Designing a minibinder against a Deinococcus NUDIX hydrolase

Target sequence: MPLSRVIPLKRAAHVYLVQDGHLLLVTERMDDGSIFWGLPGGKARDGESLADAAVRQVKEETGLEMFDLEFISLLEGEMLSMTKHAHYANFARFTGKFRGELQPNDPEVLSAEWIPFDQVMQLVRFGPPPEFEERNPLIWVPTQDFLAGNPKAYYPI

Starting binder sequence: MSDEDKEELLEALKELLKRKKESFANMLEIFRELSGPSSRGDQRIDILDRMSRNIEEVEKAIEELQ

Computed backbone of the complex, before any changes:
């Protein structure tokens, strides 16, 4: 019996925006009512570059205008979503300059907040279920490496 | 391994190869768009080299099944 191995490509861009030892995070409410903490960003549109997706998503989710982007990391490989559906990830992480005031304007974003570096990992690791982290062991390592000042350019999964 | 099992594995490897080539193309586009001198060139060369080696590994696996 042949099995279909079509694994959808998921392209996404997220950002590390930094101010005075704080990292910008956004929150959203999960279906079960809990609060998820994550990086600003999300899925790229068809035909949209990952750099353009980062700028658009940051503006939508935080109100900030990003410019002078710098590439930090690519996460590449098969990952499971929180609903256990497989996808082939192409997740880019950027940093850059920004201007403006925090004005979240995305109905799915509850807040955008500057979080001290030493509190970030506690917040982002709380959201996903343990089996998600076991299946995706590198999901938070790029952020941990970034906060420690030593991000790698490539995280194959 | 049965012929059906081999065909399924070959199809899966061809799909994986397609995804890795798409990832490589995306990375080239990122570097073209962000062509400023702020990053170390060694890191950009290293990631492209590693991605190329991963593609070659899949190509070799496909070749061995045929």
């Amino acid at each position: 019996m042949p099995l279909s191995r079509v694994i959808p490509l998921k392209r996404a861009a997220h950002v590390y925006l930094v101010q005075d030892g704080h990292l910008l995070l956004v929150t959203e409410r999960m279906d079960d009512g809990s609060i998820f903490w994550g990086l600003p960003g999300g899925k790229a549109r068809d035909g949209e570059s990952l750099a353009d997706a980062a700028v658009r998503q940051v503006k939508e989710e935080t109100g900030l205008e990003m410019f002078d982007l710098e590439f930090i990391s690519l996460l590449e490989g098969e990952m499971l979503s929180m609903t256990k559906h497989a996808h082939y990830a192409n997740f880019a992480r950027f940093t850059g300059k920004f201007r403006g005031e925090l004005q979240p304007n995305d109905p799915e974003v509850l807040s955008a907040e500057w979080i001290p570096f030493d509190q970030v990992m506690q917040l982002v690791r709380f959201g996903p279920p343990p089996e998600f982290e076991e299946r995706n062991p590198l999901i938070w390592v790029p952020t941990q490496d970034f906060l420690a000042g030593n991000p790698k350019a490539y995280y194959p999964i | 391994m049965s012929d059906e099992d081999k065909e399924e594995l070959l199809e899966a490897l061809k799909e994986l190869l397609k995804r890795k080539k798409e990832s490589f193309a995306n990375m080239l586009e990122i570097f073209r768009e962000l062509s400023g001198p702020s990053s170390r060139g060694d890191q950009r060369i290293d990631i492209l080299d590693r991605m190329s080696r991963n593609i070659e590994e899949v190509e070799k696996a496909i070749e061995e099944l045929q």

Every structure here is predicted, and each effect comes from a computed rating of the interface rather than a measurement.

1. Problem: What does Ser23Lys do in the binder's first helix? Solution: The modelled interaction gets much weaker, so the starting design remains the parent sequence. Serine sits against target Glu76 and hydrogen-bonds to target Asn90. With lysine, no reliable placement emerges, suggesting too little room for a long side chain despite the nearby acid.

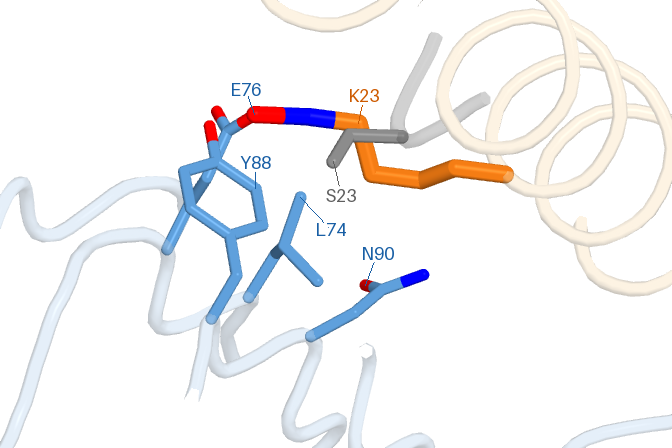
Ser23Lys near target Glu76 and Asn90, with old side chains gray, new ones orange and target residues blue. These views use one predicted model apiece and draw its polar contacts as dashes; only those that persist from model to model count as bonds in the text.

2. Problem: How does Asn26Ser/Ile30Val, in the first helix, fare? Solution: It outperforms in silico and becomes the parent sequence. Serine keeps the hydrogen bond to target Asn90, while valine retains target Leu50 and Phe94 but leaves Phe71. Binder Ser23 gains packing on Asn90, though binder Lys20 loses its salt bridge to target Glu76. Smaller side chains may seat the helix better, but neither edit is isolated.

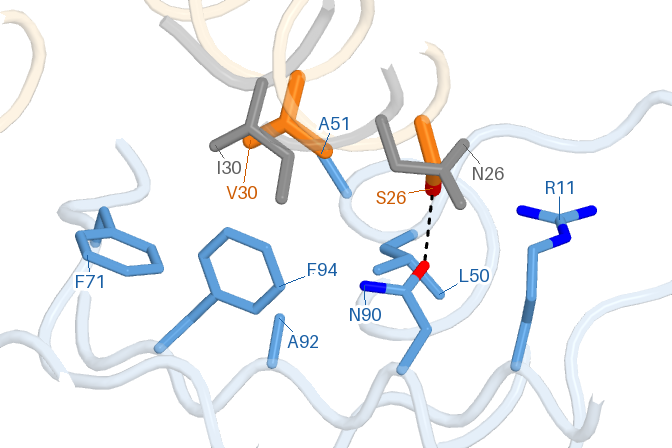
Asn26Ser/Ile30Val with target Leu50, Phe71, Asn90 and Phe94.

3. Problem: What follows from Met27Glu, in the first helix? Solution: The mutant is far inferior by the score. Methionine packs against target Phe71 and Leu74. Glutamate instead reaches target Arg11, Leu50 and Asn90 in a different pose. Its salt bridge to Arg11 apparently cannot compensate for disrupting the hydrophobic fit.

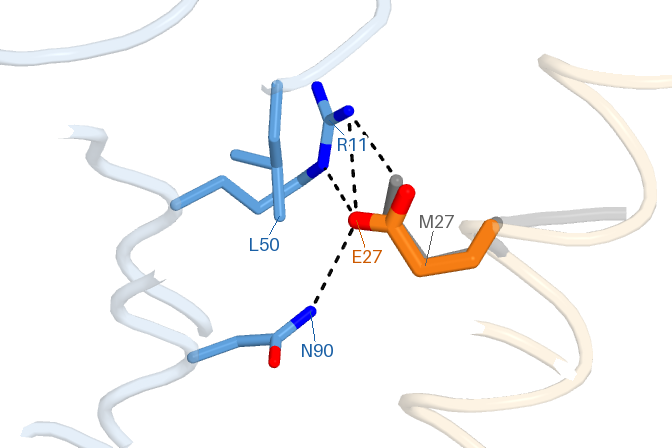
Met27Glu near target Arg11, Leu50 and Asn90, with the parent superimposed on the mutant's pose.

4. Problem: What is the effect of Glu29Asn, in the first helix? Solution: The score hardly moves, and the parent sequence stays. Glutamate rests on target Ser49, whereas asparagine finds no lasting partner, so this contact seems dispensable.

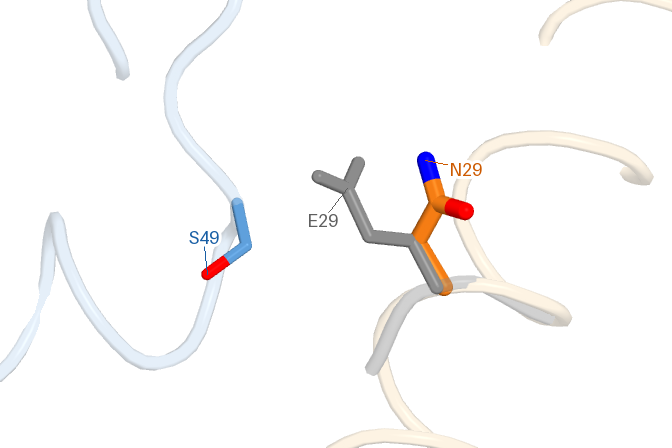
Glu29Asn beside target Ser49.

5. Problem: How does Glu22Ala/Leu34Asn/Arg40Leu/Ile47Ala, spanning both helices and their loop, compare? Solution: It underperforms badly in silico. Ala22 still touches target Leu9, and Leu40 packs on target Ile72, Lys152 and Ala153. However, Asn34 loses target Leu69 and Phe71, Ala47 trades Phe71 and Ala153 for target Tyr154, and the pose shifts. Reduced hydrophobic cover is a plausible cause, though no single edit can be blamed.

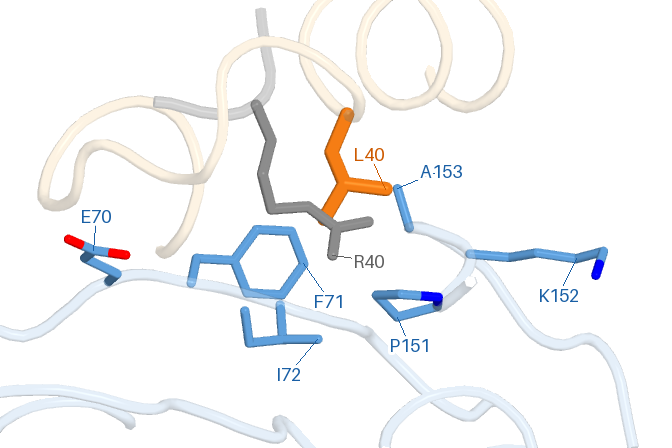
Arg40Leu near target Glu70, Ile72, Lys152 and Ala153.

6. Problem: What comes of Glu11Ala/Ser26Asp/Ser39Pro/Arg50Gln? Solution: The mutant performs about as well in silico, leaving the parent sequence in place. Asp26 keeps the hydrogen bond to target Asn90 and adds a salt bridge to target Arg11, but binder Ser23 loses its hydrogen bond to target Glu76, perhaps offsetting this. Gln50 packs on target Tyr154 as arginine does, while Ala11 and Pro39 have little or no contact.

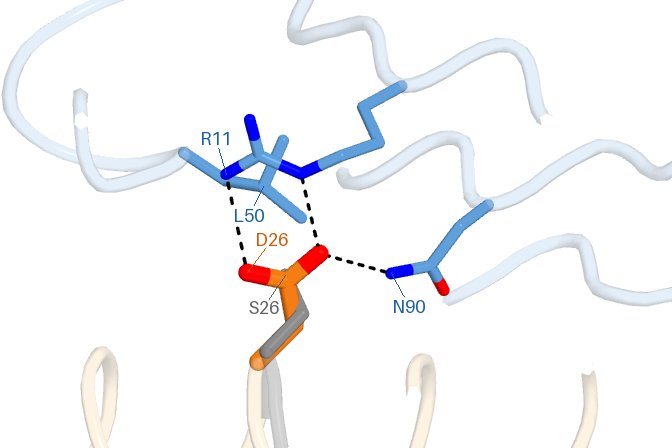
Ser26Asp with target Arg11, Leu50 and Asn90.

7. Problem: How does the first helix respond to Leu16Ile/Arg19Glu/Lys20Asn/Phe31Met? Solution: The modelled interaction weakens sharply. In the parent sequence, binder residues 16, 19 and 20 all meet target Tyr88, and Phe31 meets target Phe71. The mutant has no dependable pose. Disturbing both aromatic sites together may be responsible, but the edits cannot be separated.

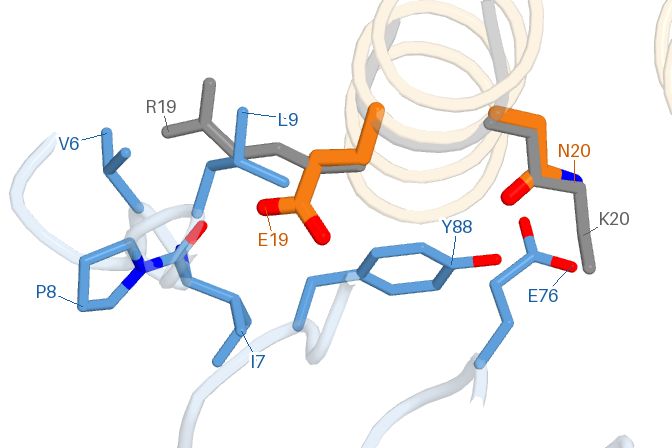
Arg19Glu/Lys20Asn near target Ile7, Glu76 and Tyr88, superimposed on the parent's pose.

8. Problem: What does Arg19Lys/Ser26Gln do in the first helix? Solution: It is inferior by the score. Lys19 keeps target Leu9 and Tyr88 but loses Pro8 and the hydrogen bond to the Ile7 backbone. Gln26 bonds to target Arg11 instead of Asn90, and binder Ser23 stops packing on Asn90. The longer glutamine may fit poorly, though either edit could contribute.

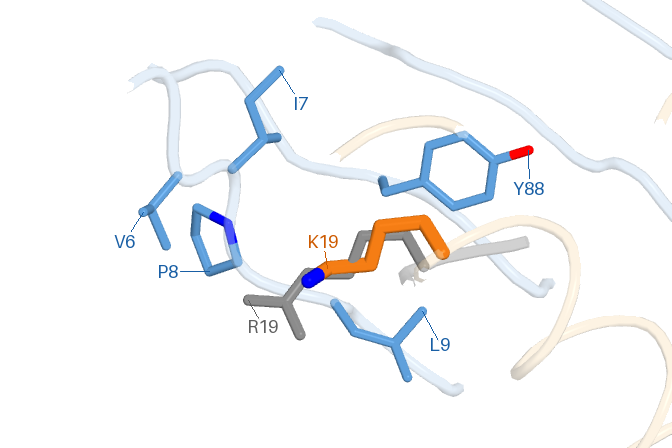
Arg19Lys with target Ile7, Pro8, Leu9 and Tyr88.

9. Problem: How about Arg19Val/Glu29Tyr, in the same helix? Solution: The modelled interaction is essentially unchanged, and the parent sequence stands. Val19 retains only target Tyr88, while Tyr29 rests on target Ser49 as glutamate does. Arginine's backbone hydrogen bond thus looks optional, which points tentatively to Gln26 as the previous mutant's problem.

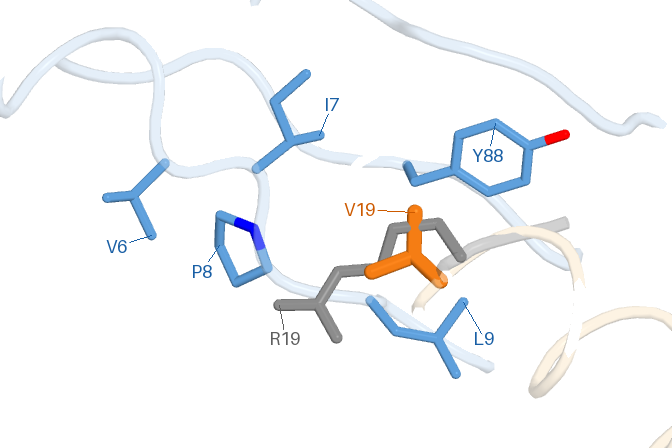
Arg19Val with target Ile7, Pro8, Leu9 and Tyr88.

10. Problem: Where does Glu22Leu/Glu33Gln/Leu34Met/Ile47Leu rank? Solution: It is level with the parent sequence by the score and is not kept. Gln33 replaces a like-charge encounter with target Asp52 by a hydrogen bond. Leu22 keeps target Leu9, and Met34 and Leu47 both maintain hydrophobic cover on target Phe71. Losses elsewhere, including binder Ser23's hydrogen bond to target Glu76, may cancel any benefit.

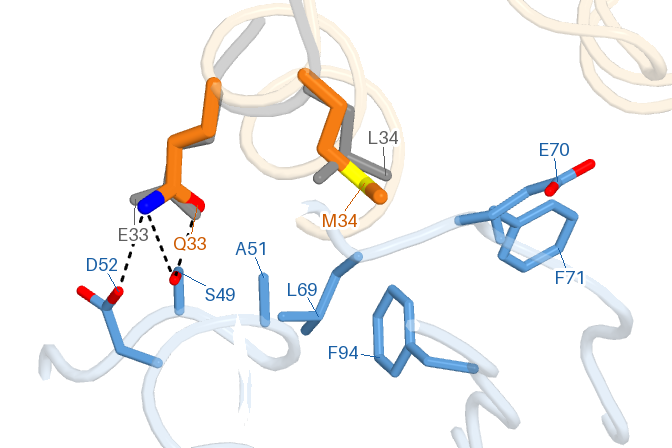
Glu33Gln/Leu34Met near target Ser49, Asp52, Leu69, Phe71 and Phe94.

11. Problem: What results from Ser23Arg/Met27Ile, in the first helix? Solution: The mutant underperforms by a wide margin in silico. Ser23 hydrogen-bonds to target Glu76 and Asn90, and Met27 covers target Phe71 and Leu74, but their replacements yield no trustworthy pose. As with lysine, crowding at position 23 is likely, although branched isoleucine could also interfere.

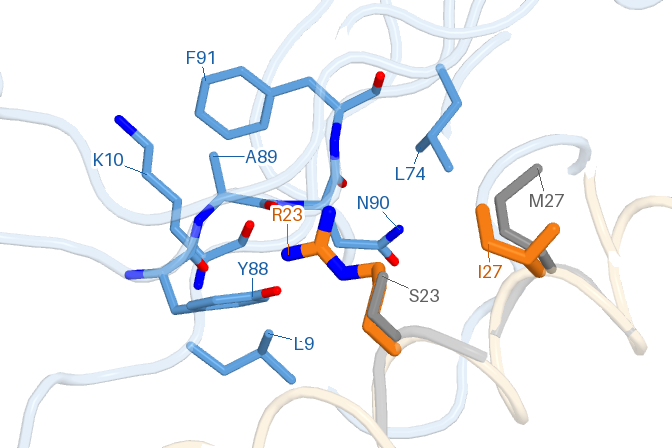
Ser23Arg/Met27Ile near target Leu74, Tyr88 and Asn90, superimposed on the parent's pose.

12. Problem: What does Arg44His do in the second helix? Solution: The modelled interaction gets stronger, and this mutant becomes the parent sequence. Arginine has no persistent target contact and histidine only grazes target Phe71, so the contacts do not explain the gain.

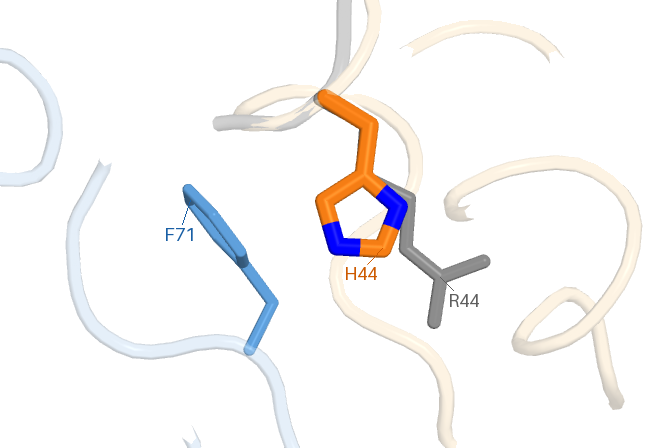
Arg44His beside target Phe71.

13. Problem: How does Phe31Trp, in the first helix, perform? Solution: It is markedly inferior by the score. Phenylalanine packs on target Phe71, but tryptophan makes no stable contact. Binder Leu34 also loses Phe71, although binder His44 now packs there. The larger ring probably fits this hydrophobic cluster poorly.

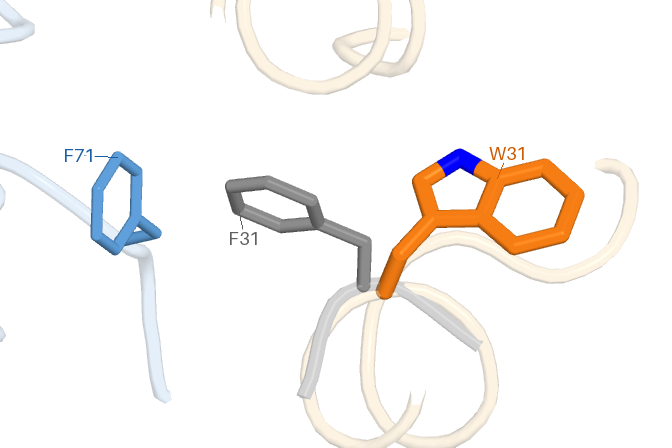
Phe31Trp beside target Phe71.

14. Problem: What happens with Glu15Ile/Leu16Ile/Lys20Arg/Glu29Arg, along the first helix? Solution: The score is much the same, so the parent sequence is retained. Ile15 gains packing on target Arg5, and Arg29 bonds to the backbone of target Gly47. Meanwhile, Ile16 only brushes target Tyr88, and Arg20 packs there without lysine's hydrogen bond. These exchanges may roughly balance.

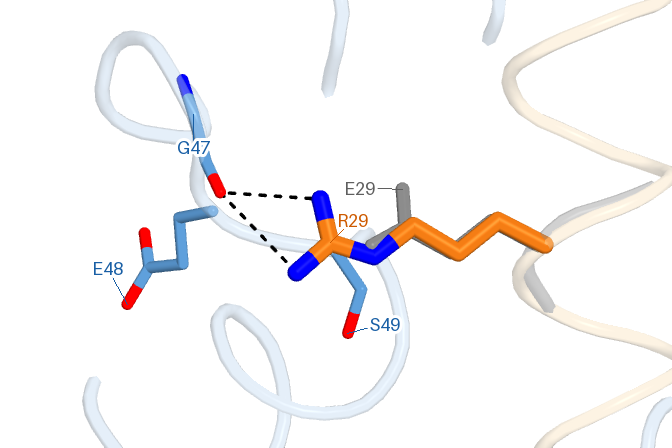
Glu29Arg with target Gly47, Glu48 and Ser49.

15. Problem: What is the effect of Met51Lys, in the second helix? Solution: The modelled interaction becomes far weaker. Methionine packs on target Leu74 and Tyr154. Lysine keeps Leu74 and forms a salt bridge with target Glu76, but both it and binder Asn54 lose Tyr154. Placing charge against this hydrophobic surface probably costs more than the ion pair returns.

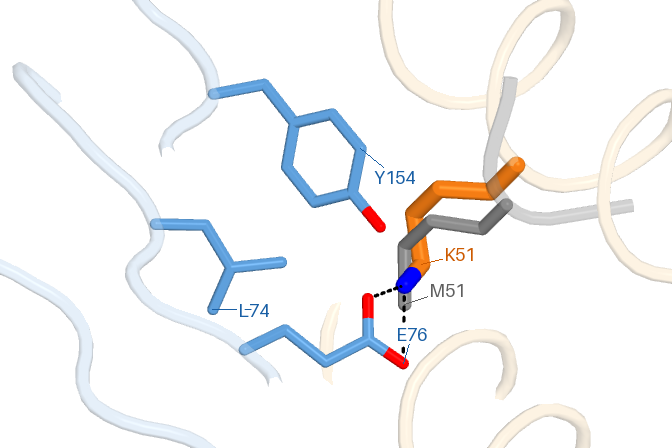
Met51Lys with target Leu74, Glu76 and Tyr154.

16. Problem: How does Glu11Ala/Glu15Asn/Arg19Asn/Glu33Gln, in the first helix, compare? Solution: It is superior by the score and becomes the parent sequence. Ala11 gives up target Pro2. Asn15 packs on target Val6 and hydrogen-bonds to the Ile7 backbone, while Asn19 preserves arginine's contacts with that backbone and target Tyr88. Gln33 bonds to target Asp52 as well as Ser49, and binder Ser26 gains target Arg11. Ala11 and Gln33 each appear in earlier neutral mutants, so the asparagines may matter, but none of the edits is tested alone.

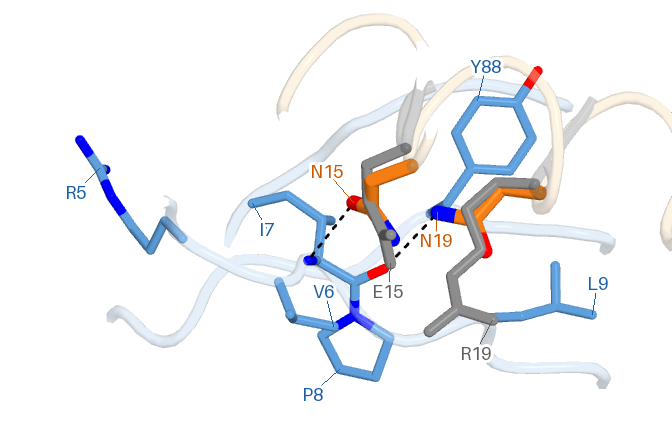
Glu15Asn/Arg19Asn with target Val6, Ile7, Pro8 and Tyr88.

17. Problem: What does Met27Asn/Ile47Val, one edit per helix, do? Solution: It ties with the parent sequence in silico and is not adopted. Asn27 keeps target Leu74 and trades Phe71 for a hydrogen bond to Asn90, while binder Ser26 loses its hydrogen bonds and binder Phe31 leaves Phe71. Val47 adds target Leu74 and Tyr154, and binder Arg40 gains bonds to the target backbone, possibly compensating. In this setting, position 27 tolerates a neutral polar residue.

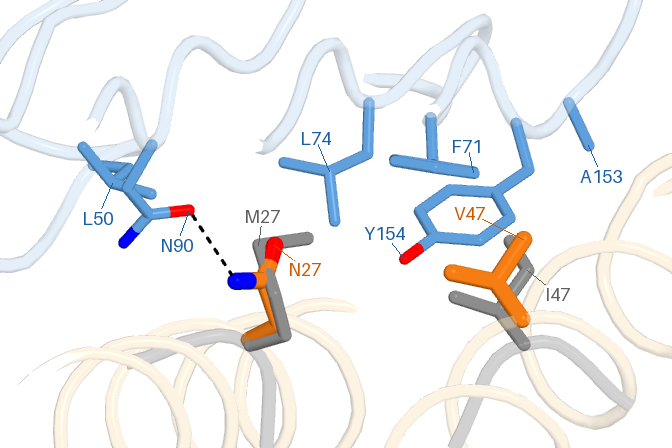
Met27Asn/Ile47Val with target Phe71, Leu74, Asn90 and Tyr154.

The best design is mutant 16, which carries Glu11Ala/Glu15Asn/Arg19Asn/Asn26Ser/Ile30Val/Glu33Gln/Arg44His and far outperforms the starting design in silico, with a confidently predicted interface.

Final binder sequence: MSDEDKEELLAALKNLLKNKKESFASMLEVFRQLSGPSSRGDQHIDILDRMSRNIEEVEKAIEELQ

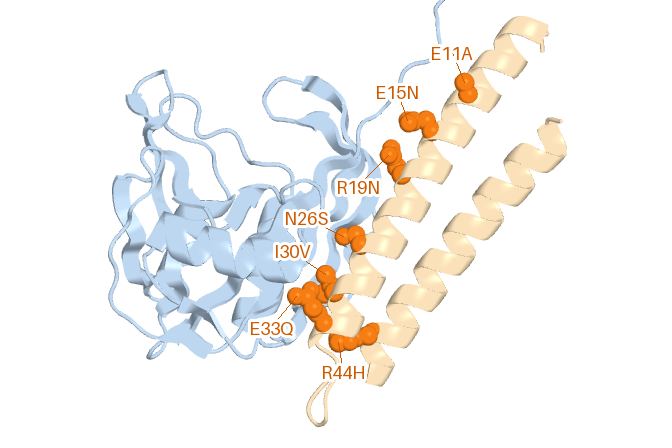
The final complex, with the target pale blue, the binder pale orange and side chains that differ from the start as orange spheres.

The predictions favor a hydrophobic center, with binder Met27, Val30, Phe31, Leu34, Ile47 and Met51 covering target Leu50, Leu69, Phe71, Leu74 and Phe94. Beside it, they favor small polar residues at binder positions 23 and 26, facing target Glu76, Asn90 and Arg11. At the edges, the best design uses Asn15 and Asn19 to meet the target's Ile7 backbone, Leu16 and Lys20 against target Tyr88, and neutral Gln33 beside target Asp52. Histidine is preferred over arginine at binder position 44 for unclear reasons, while position 29 is permissive. The predictions argue against long basic side chains at binder position 23, tryptophan at 31, and glutamate at 27 or lysine at 51, even though those last two form salt bridges.